A nanobody against a Bacillota 1,4-beta-xylanase

The binder covered a surface of short strands and flanking loops on a 1,4-beta-xylanase from Bacillota, where aromatic and aliphatic side chains lay among charged ones. All structures and binding changes described here were computed, and none was measured.

Target sequence: MPYLFVHFREKATPDGEQVYFGLSRDAFHWEQVNGGRPVLWAYYGDKGVRDHTVTRSADGKKFYILSTDLSLCYGMRSQYHGSWDEIGRKGSHFLSLWESEDLVHWTEQRLIPVGTERLGCCWAPDILAEKDGSFLLHWSSPVVDDDYAKKRIFCRRTRDFANFRRADAEFSFPYGFKHGTILKITDEEYERIHSFDFAAEEQGSPC

Starting nanobody: EVQLVESGGGVVQPGGSLRLSCVASRIDISKTVMAWYRQTPGNQRDWLATIQRKGELNYADSVKGRFTVSRDNAKNTVYLQMNSLRPEDTALYYCRDFKTNYWGQGTLVTVSS

Folding the sequences together gives this model.
Amino acid sequence: MPYLFVHFREKATPDGEQVYFGLSRDAFHWEQVNGGRPVLWAYYGDKGVRDHTVTRSADGKKFYILSTDLSLCYGMRSQYHGSWDEIGRKGSHFLSLWESEDLVHWTEQRLIPVGTERLGCCWAPDILAEKDGSFLLHWSSPVVDDDYAKKRIFCRRTRDFANFRRADAEFSFPYGFKHGTILKITDEEYERIHSFDFAAEEQGSPC
Amino acid sequence: EVQLVESGGGVVQPGGSLRLSCVASRIDISKTVMAWYRQTPGNQRDWLATIQRKGELNYADSVKGRFTVSRDNAKNTVYLQMNSLRPEDTALYYCRDFKTNYWGQGTLVTVSS
């Protein structure tokens, strides 16, 4: 089963923080796509993208790339003043979205308005496709309430990436949850994880 | 240099309507993403509405159903139709171009009984 890797690069040039593809037949040996050049470009917003996620729709007919709207190339010497704290405070309230039916012909970049005035930067997104054809989007943001000290997970539900419903109150995340990926699992997989003694698998000292 | 000029602000009673305009120079609004924001004193600019390059519309929950964004490409102008205005809509209103990230100077809307 072949693999697609959707990634970005950290370069001090406009092409660095864009969408790159890699291909592999075995998940261990990877080839560049497009001669190692970006396959999609963020022309709007911060004009750079990071932290890409890619997903299929529930019916398998569409593909989505969702990314943090952030450019270090442009922003670090301007609105962010060389500071990750400034990125957290002032960063984009949008995520970048591309859609495709064949992984090669993509829509133009859409700026997805997920943030609010109470949030800083919206970053590290992921998408969970639901069986009913809806999507759960989640991302991390620091909040004004603690002077942007800690990131929280936020959620939106949508069917069309144009109309969103807030989902934050539908979820309860324990303290410490910050950034990650949500995977749908079977009931059997749930019970296996829930009952497993992970401490029993610890090795001794790594010396 | 890109210029965005907002106009159409003024004083209006609660329940009233206003139409704001944003005239763009040195950028083609049909080839970019445009948005409306507003700002009250001491606060960050709040996003209100976006029109994507291909015309898709997005609205903040606070204005959905009351505000409508549109554009006239021939006049290189973006509009914000504001209906059912409330005192909390009192703010300085800005448009923004997401290709160059320029902002206008703003137009003041005051909703007062």
């Amino acid at each position: 089963m072949p693999y697609l890797f959707v990634h970005f690069r950290e370069k001090a040039t406009p092409d660095g923080e864009q969408v790159y593809f890699g291909l592999s037949r075995d998940a261990f040996h990877w080839e560049q796509v497009n001669g190692g050049r970006p396959v999609l470009w963020a022309y709007y917003g911060d004009k750079g993208v990071r932290d890409h996620t890619v997903t299929r729709s529930a019916d398998g007919k569409k593909f989505y790339i969702l990314s943090t709207d952030l450019s270090l190339c442009y922003g670090m010497r301007s609105q962010y003043h060389g500071s990750w704290d400034e990125i957290g405070r002032k960063g984009s309230h949008f995520l970048s979205l591309w859609e495709s039916e064949d992984l090669v012909h993509w829509t133009e970049q859409r700026l997805i308005p997920v943030g609010t005035e109470r949030l800083g930067c919206c970053w590290a997104p992921d998408i969970l496709a639901e069986k009913d054809g809806s999507f759960l989007l989640h991302w991390s943001s620091p909040v004004v309430d603690d002077d942007y000290a800690k990131k929280r997970i936020f959620c939106r539900r949508t069917r069309d990436f144009a109309n969103f419903r807030r989902a934050d109150a539908e979820f309860s995340f324990p303290y410490g949850f910050k950034h990650g990926t949500i995977l749908k699992i079977t009931d059997e997989e749930y019970e296996r994880i829930h009952s497993f003694d992970f401490a029993a698998e610890e090795q001794g000292s790594p010396c | 240099e890109v210029q965005l000029v907002e106009s159409g602000g003024g004083v209006v009673q609660p329940g009233g309507s206003l139409r704001l305009s944003c005239v763009a120079s040195r950028i083609d609004i049909s080839k970019t993403v445009m948005a409306w924001y507003r700002q009250t004193p001491g606060n960050q600019r709040d996003w209100l509405a976006t029109i994507q390059r291909k015309g898709e519309l997005n609205y903040a929950d606070s204005v959905k159903g009351r505000f409508t964004v549109s554009r006239d490409n021939a006049k290189n102008t973006v509009y914000l139709q504001m209906n059912s205005l409330r005192p909390e809509d009192t703010a300085l209103y800005y448009c923004r171009d997401f290709k160059t990230n320029y902002w206008g100077q703003g137009t003041l809307v005051t909703v007062s009984s």

Numbering runs sequentially along each chain rather than by an antibody scheme. Each variant was made from, and compared with, the best design up to that point, called the parent sequence.

1. The change Q52->I, in the binder's CDR2, replaced a glutamine that lay against target R110 and hydrogen-bonded to the backbone of L111. It was predicted to decrease affinity greatly. No reliable binding arrangement emerged, probably because isoleucine cannot satisfy a backbone polar group as an amide can.

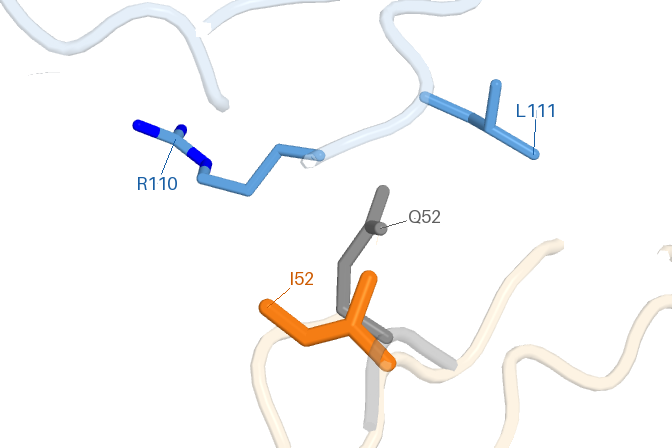
Q52->I overlaid on the parent's pose near target R110 and L111, with the old side chain gray, the new one orange and target residues blue. Each close-up shows one of several predicted models, with close polar atoms joined by dashes; the text counts only contacts that most of the models share.

2. N101->T altered a CDR3 asparagine that hydrogen-bonded to the backbone of target G45. With this change engineered in, the binder was expected to be a far looser partner. Its position on the target became uncertain. Threonine can form hydrogen bonds, but its shorter, branched side chain may not have reached G45.

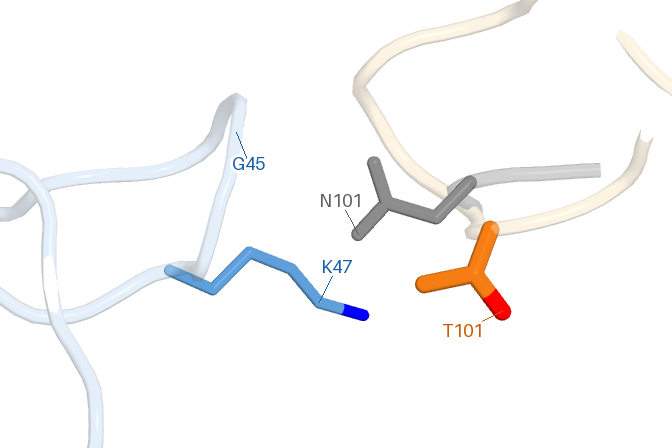
N101->T overlaid on the parent's pose near target G45 and K47.

3. This variant combined T32->Y, E56->Q and N101->S. Binder T32 had grazed target Y44, E56 had formed a salt bridge with R110 and touched A162, and N101 had bonded to G45. The predicted consequence was greatly weakened binding. The complex could not be modelled dependably. Losing N101 again was a plausible cause, though the three effects could not be separated.

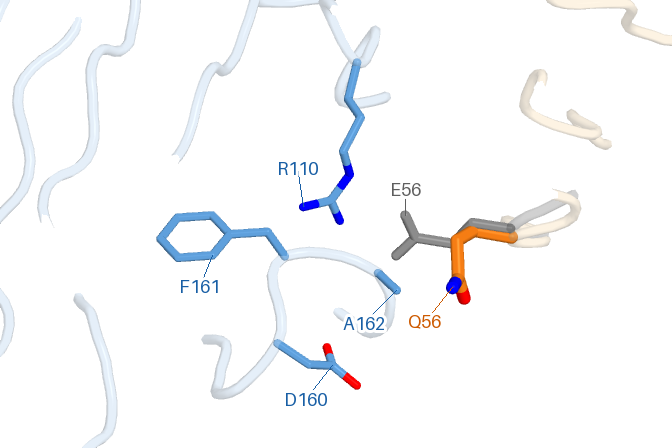
E56->Q overlaid on the parent's pose near target R110, D160, F161 and A162.

4. N58->Y and K99->R were made together. Binder N58 had rested on target P113 and hydrogen-bonded to the A162 backbone, while K99 had lain against Y44 and bonded through its own backbone to K47. Predicted binding improved greatly, and this variant became the parent sequence. Y58 spread across I112, P113, A162 and F164 and hydrogen-bonded to the F161 backbone, while R99 kept the lysine's contacts. Binder V33 lost touch with L111, and E56 with A162. Covering a hydrophobic patch with a ring was the likeliest source of the gain, although neither change was tested alone.

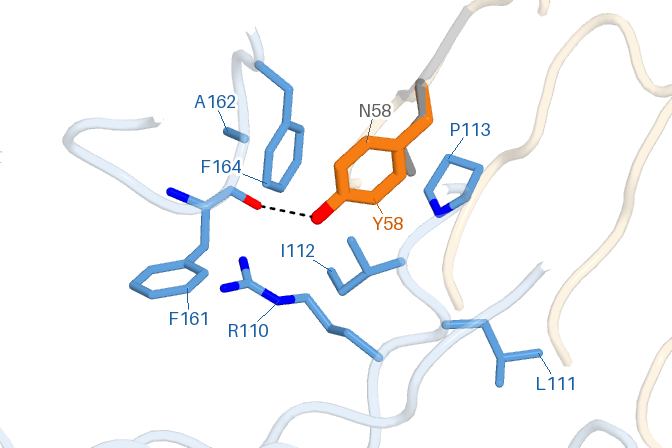
N58->Y among target I112, P113, F161, A162 and F164.

5. The next changes were T32->S, V33->I and E56->Y. Binder T32 had skimmed target Y44, V33 had packed against it, and E56 had been ion-paired with R110. Introduced together, they were a predicted improvement for binding and were carried forward. S32 still only brushed Y44, but I33 reached both Y44 and L111. Y56 hydrogen-bonded to R110 and lay against it and A162. The added packing may have outweighed the lost salt bridge, since exposed ion pairs often contribute little.

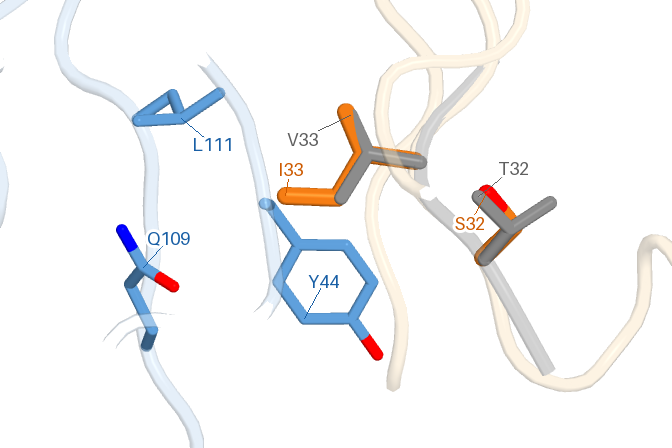
V33->I and T32->S beside target Y44, Q109 and L111.

6. G55->P replaced a CDR2 glycine that had no persistent contact with the target. The variant was computed to bind about as tightly as the parent sequence, which was retained. Proline made no lasting contact either, and the loop apparently tolerated its stiffer backbone.

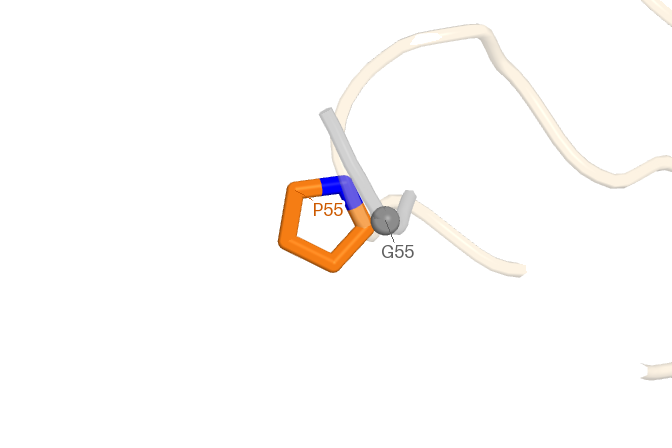
G55->P, with no target residue near enough to be drawn.

7. K54->E reversed the charge of a neighboring CDR2 residue, also without a regular partner on the target. Within the binder, this change increased the predicted affinity, giving a new parent sequence. E54 settled against target T107 and E108 and hydrogen-bonded to the E108 backbone. Charge alone would have argued against a glutamate beside E108, so the new backbone bond and packing probably mattered more.

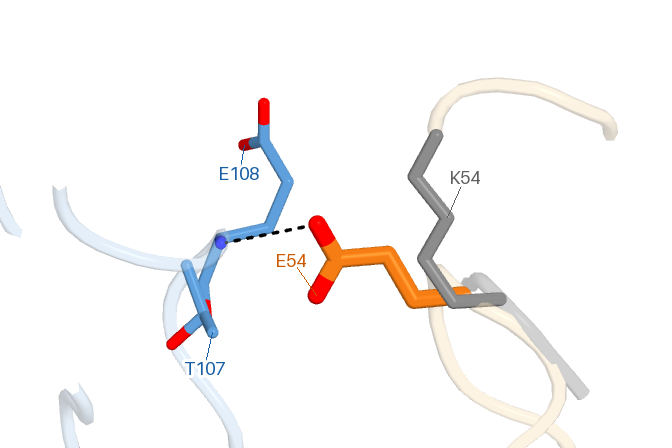
K54->E beside target T107 and E108.

8. Y58->N and R99->Y restored the binder's original asparagine in place of the ring on the patch around target P113, and replaced the arginine lying against Y44. The variant was expected to be a much looser partner. No convincing complex was obtained. This fitted an important role for the ring at 58, but tyrosine at 99 could also have been responsible.

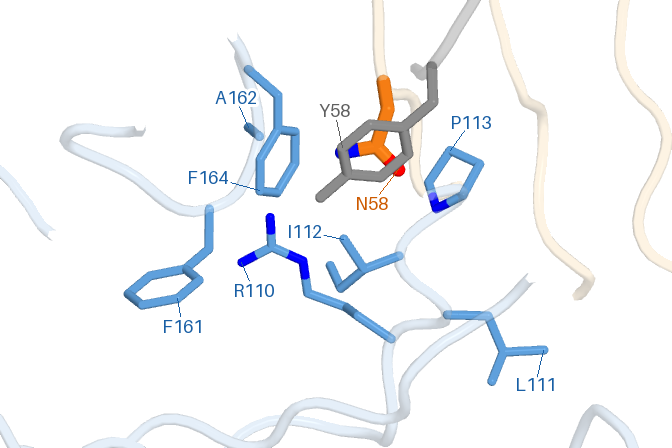
Y58->N among target I112, P113, F161, A162 and F164.

9. I33->W, Y56->W and R99->I changed binder residues that had touched, respectively, target Y44 and L111, R110 and A162, and Y44 and K47. The computed consequence was severely weakened binding. The nanobody found no well-defined seat. Two bulky indoles may have crowded the interface, or isoleucine may have substituted poorly for the long basic side chain.

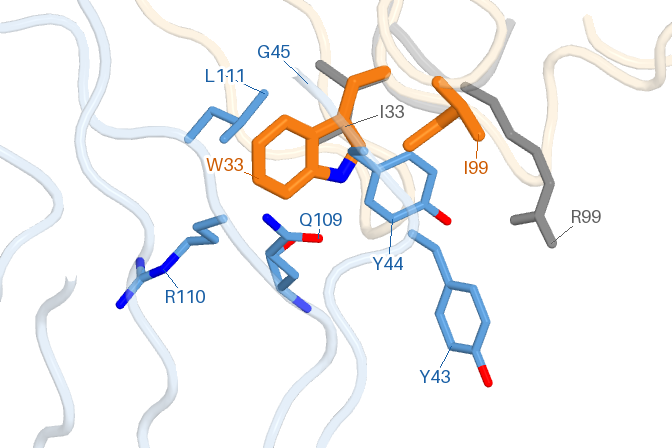
I33->W and R99->I overlaid on the parent's pose near target Y43, Y44, G45 and L111.

10. S32->I enlarged a CDR1 residue that had scarcely met target Y44. Predicted binding deteriorated sharply. I32 did pack against Y44, and binder R99 gained contact with Y43, but binder R53 lost its contact with Y44. The larger side chain may have disturbed the fit around that tyrosine, although the contacts did not account for so large a loss.

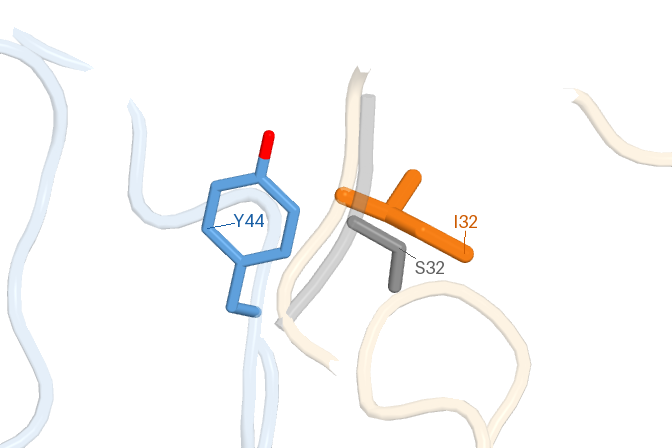
S32->I beside target Y44.

11. This variant carried S32->T, I33->R and Y58->I. Binder S32 had been at the edge of target Y44, I33 against Y44 and L111, and Y58 across the patch around P113. The combination was a major predicted setback for binding. It left the docking unresolved. Threonine had served at 32 in earlier parents, so suspicion fell on a charge placed against L111 and on the missing ring at 58.

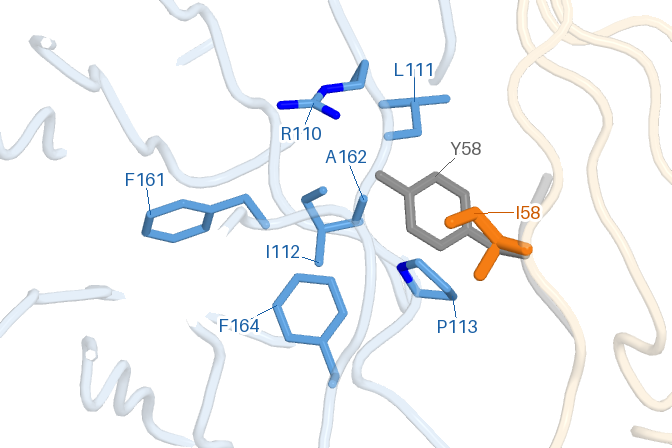
Y58->I overlaid on the parent's pose near target I112, P113, A162 and F164.

12. I33->W, Q52->E and E54->H altered the binder's contact with target Y44 and L111 and its hydrogen bonds to the backbones of L111 and E108. The variant was predicted to bind far less tightly than the parent sequence. No trustworthy interface resulted. Tryptophan may have been too large, glutamate lacks glutamine's hydrogen-bond donor, and histidine may have missed the E108 backbone, but no single cause was established.

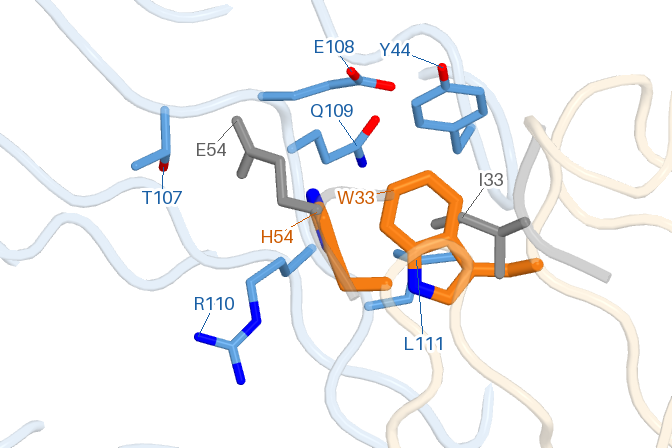
I33->W and E54->H near target Y44, T107, E108 and L111.

13. Q52->L replaced the binder glutamine that now both touched target L111 and bonded to its backbone. The change greatly decreased the modelled affinity. As with isoleucine, no clear binding mode was found. Leucine is close to glutamine in size and unbranched at the beta carbon, which strengthened the inference that the amide itself was needed.

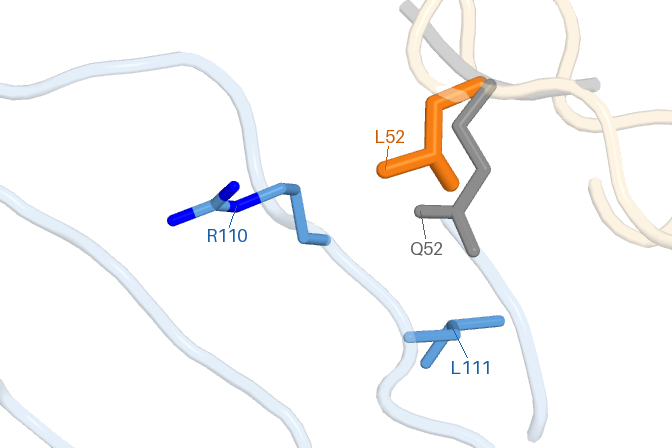
Q52->L overlaid on the parent's pose near target R110 and L111.

14. Y56->F and Y58->F removed the hydroxyls from two binder tyrosines that had hydrogen-bonded to target R110 and the F161 backbone, respectively. The target was expected to find this variant an essentially unchanged partner, and the parent sequence stayed. Both hydrogen bonds disappeared, but F56 still lay on R110 and A162, and F58 on I112, P113, A162 and F164. The rings therefore seemed to supply most of the benefit.

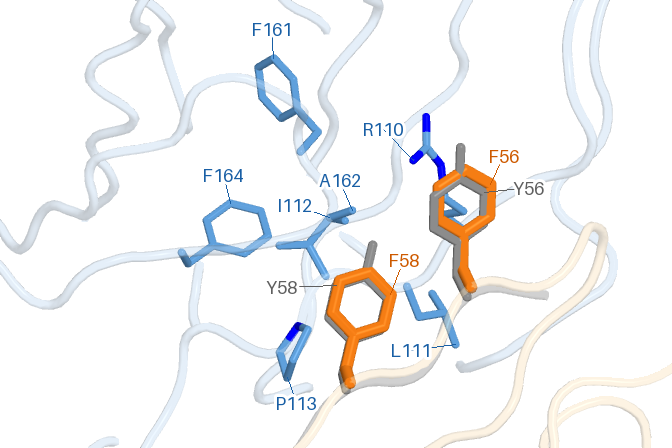
Y56->F and Y58->F near target R110, I112, P113, F161, A162 and F164.

15. E54->Y and F98->S were combined. Binder E54 had engaged target T107 and E108, while F98 had nestled against F94 and L111 and made a main-chain hydrogen bond with G45. The predicted consequence was much weaker binding. The binder's placement was again uncertain. Serine would have left hydrophobic surface uncovered, though the change at 54 may have contributed.

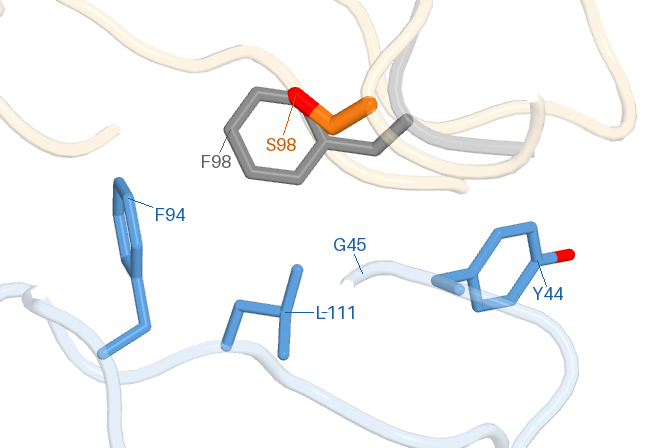
F98->S overlaid on the parent's pose near target Y44, G45, F94 and L111.

The best design was variant 7, which carried T32->S, V33->I, K54->E, E56->Y, N58->Y and K99->R. It had a confidently modelled interface and was predicted to bind far better than the starting nanobody.

Final sequence: EVQLVESGGGVVQPGGSLRLSCVASRIDISKSIMAWYRQTPGNQRDWLATIQREGYLYYADSVKGRFTVSRDNAKNTVYLQMNSLRPEDTALYYCRDFRTNYWGQGTLVTVSS

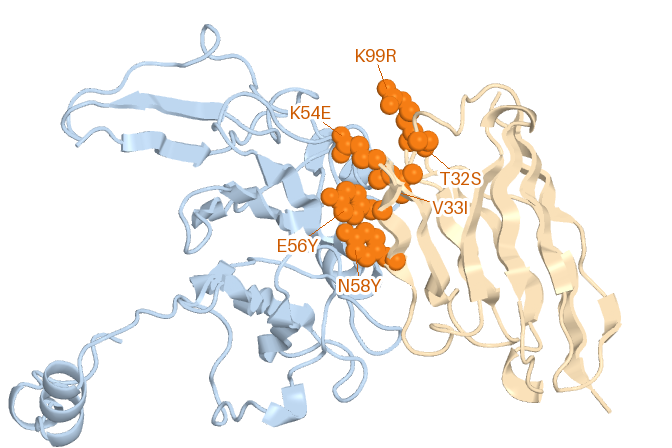
The final complex, with the target pale blue, the binder pale orange and side chains that differ from the start as orange spheres.

The predictions favored a binder that covered the target's nonpolar patches and hydrogen-bonded to its exposed backbone. Aromatic rings suited binder position 58, over I112, P113, A162 and F164, and position 56, against R110, with tyrosine and phenylalanine serving comparably. Isoleucine fitted at 33, between Y44 and L111, and all the parents kept F98 against F94 and L111 and a long basic residue at 99. Binder W47 on F94 and P113, and the salt bridges from R53 to E108 and D61 to R166, were present but untested.

The favored polar residues were binder Q52, E54 and N101, which met the target backbone at L111, E108 and G45. The predictions argued most directly against aliphatic residues at 52, threonine at 101 and isoleucine at 32, where a small polar residue was preferred. Tryptophan or arginine at 33, and loss of the ring at 58 or 98, also looked best avoided, although these were seen only alongside other changes.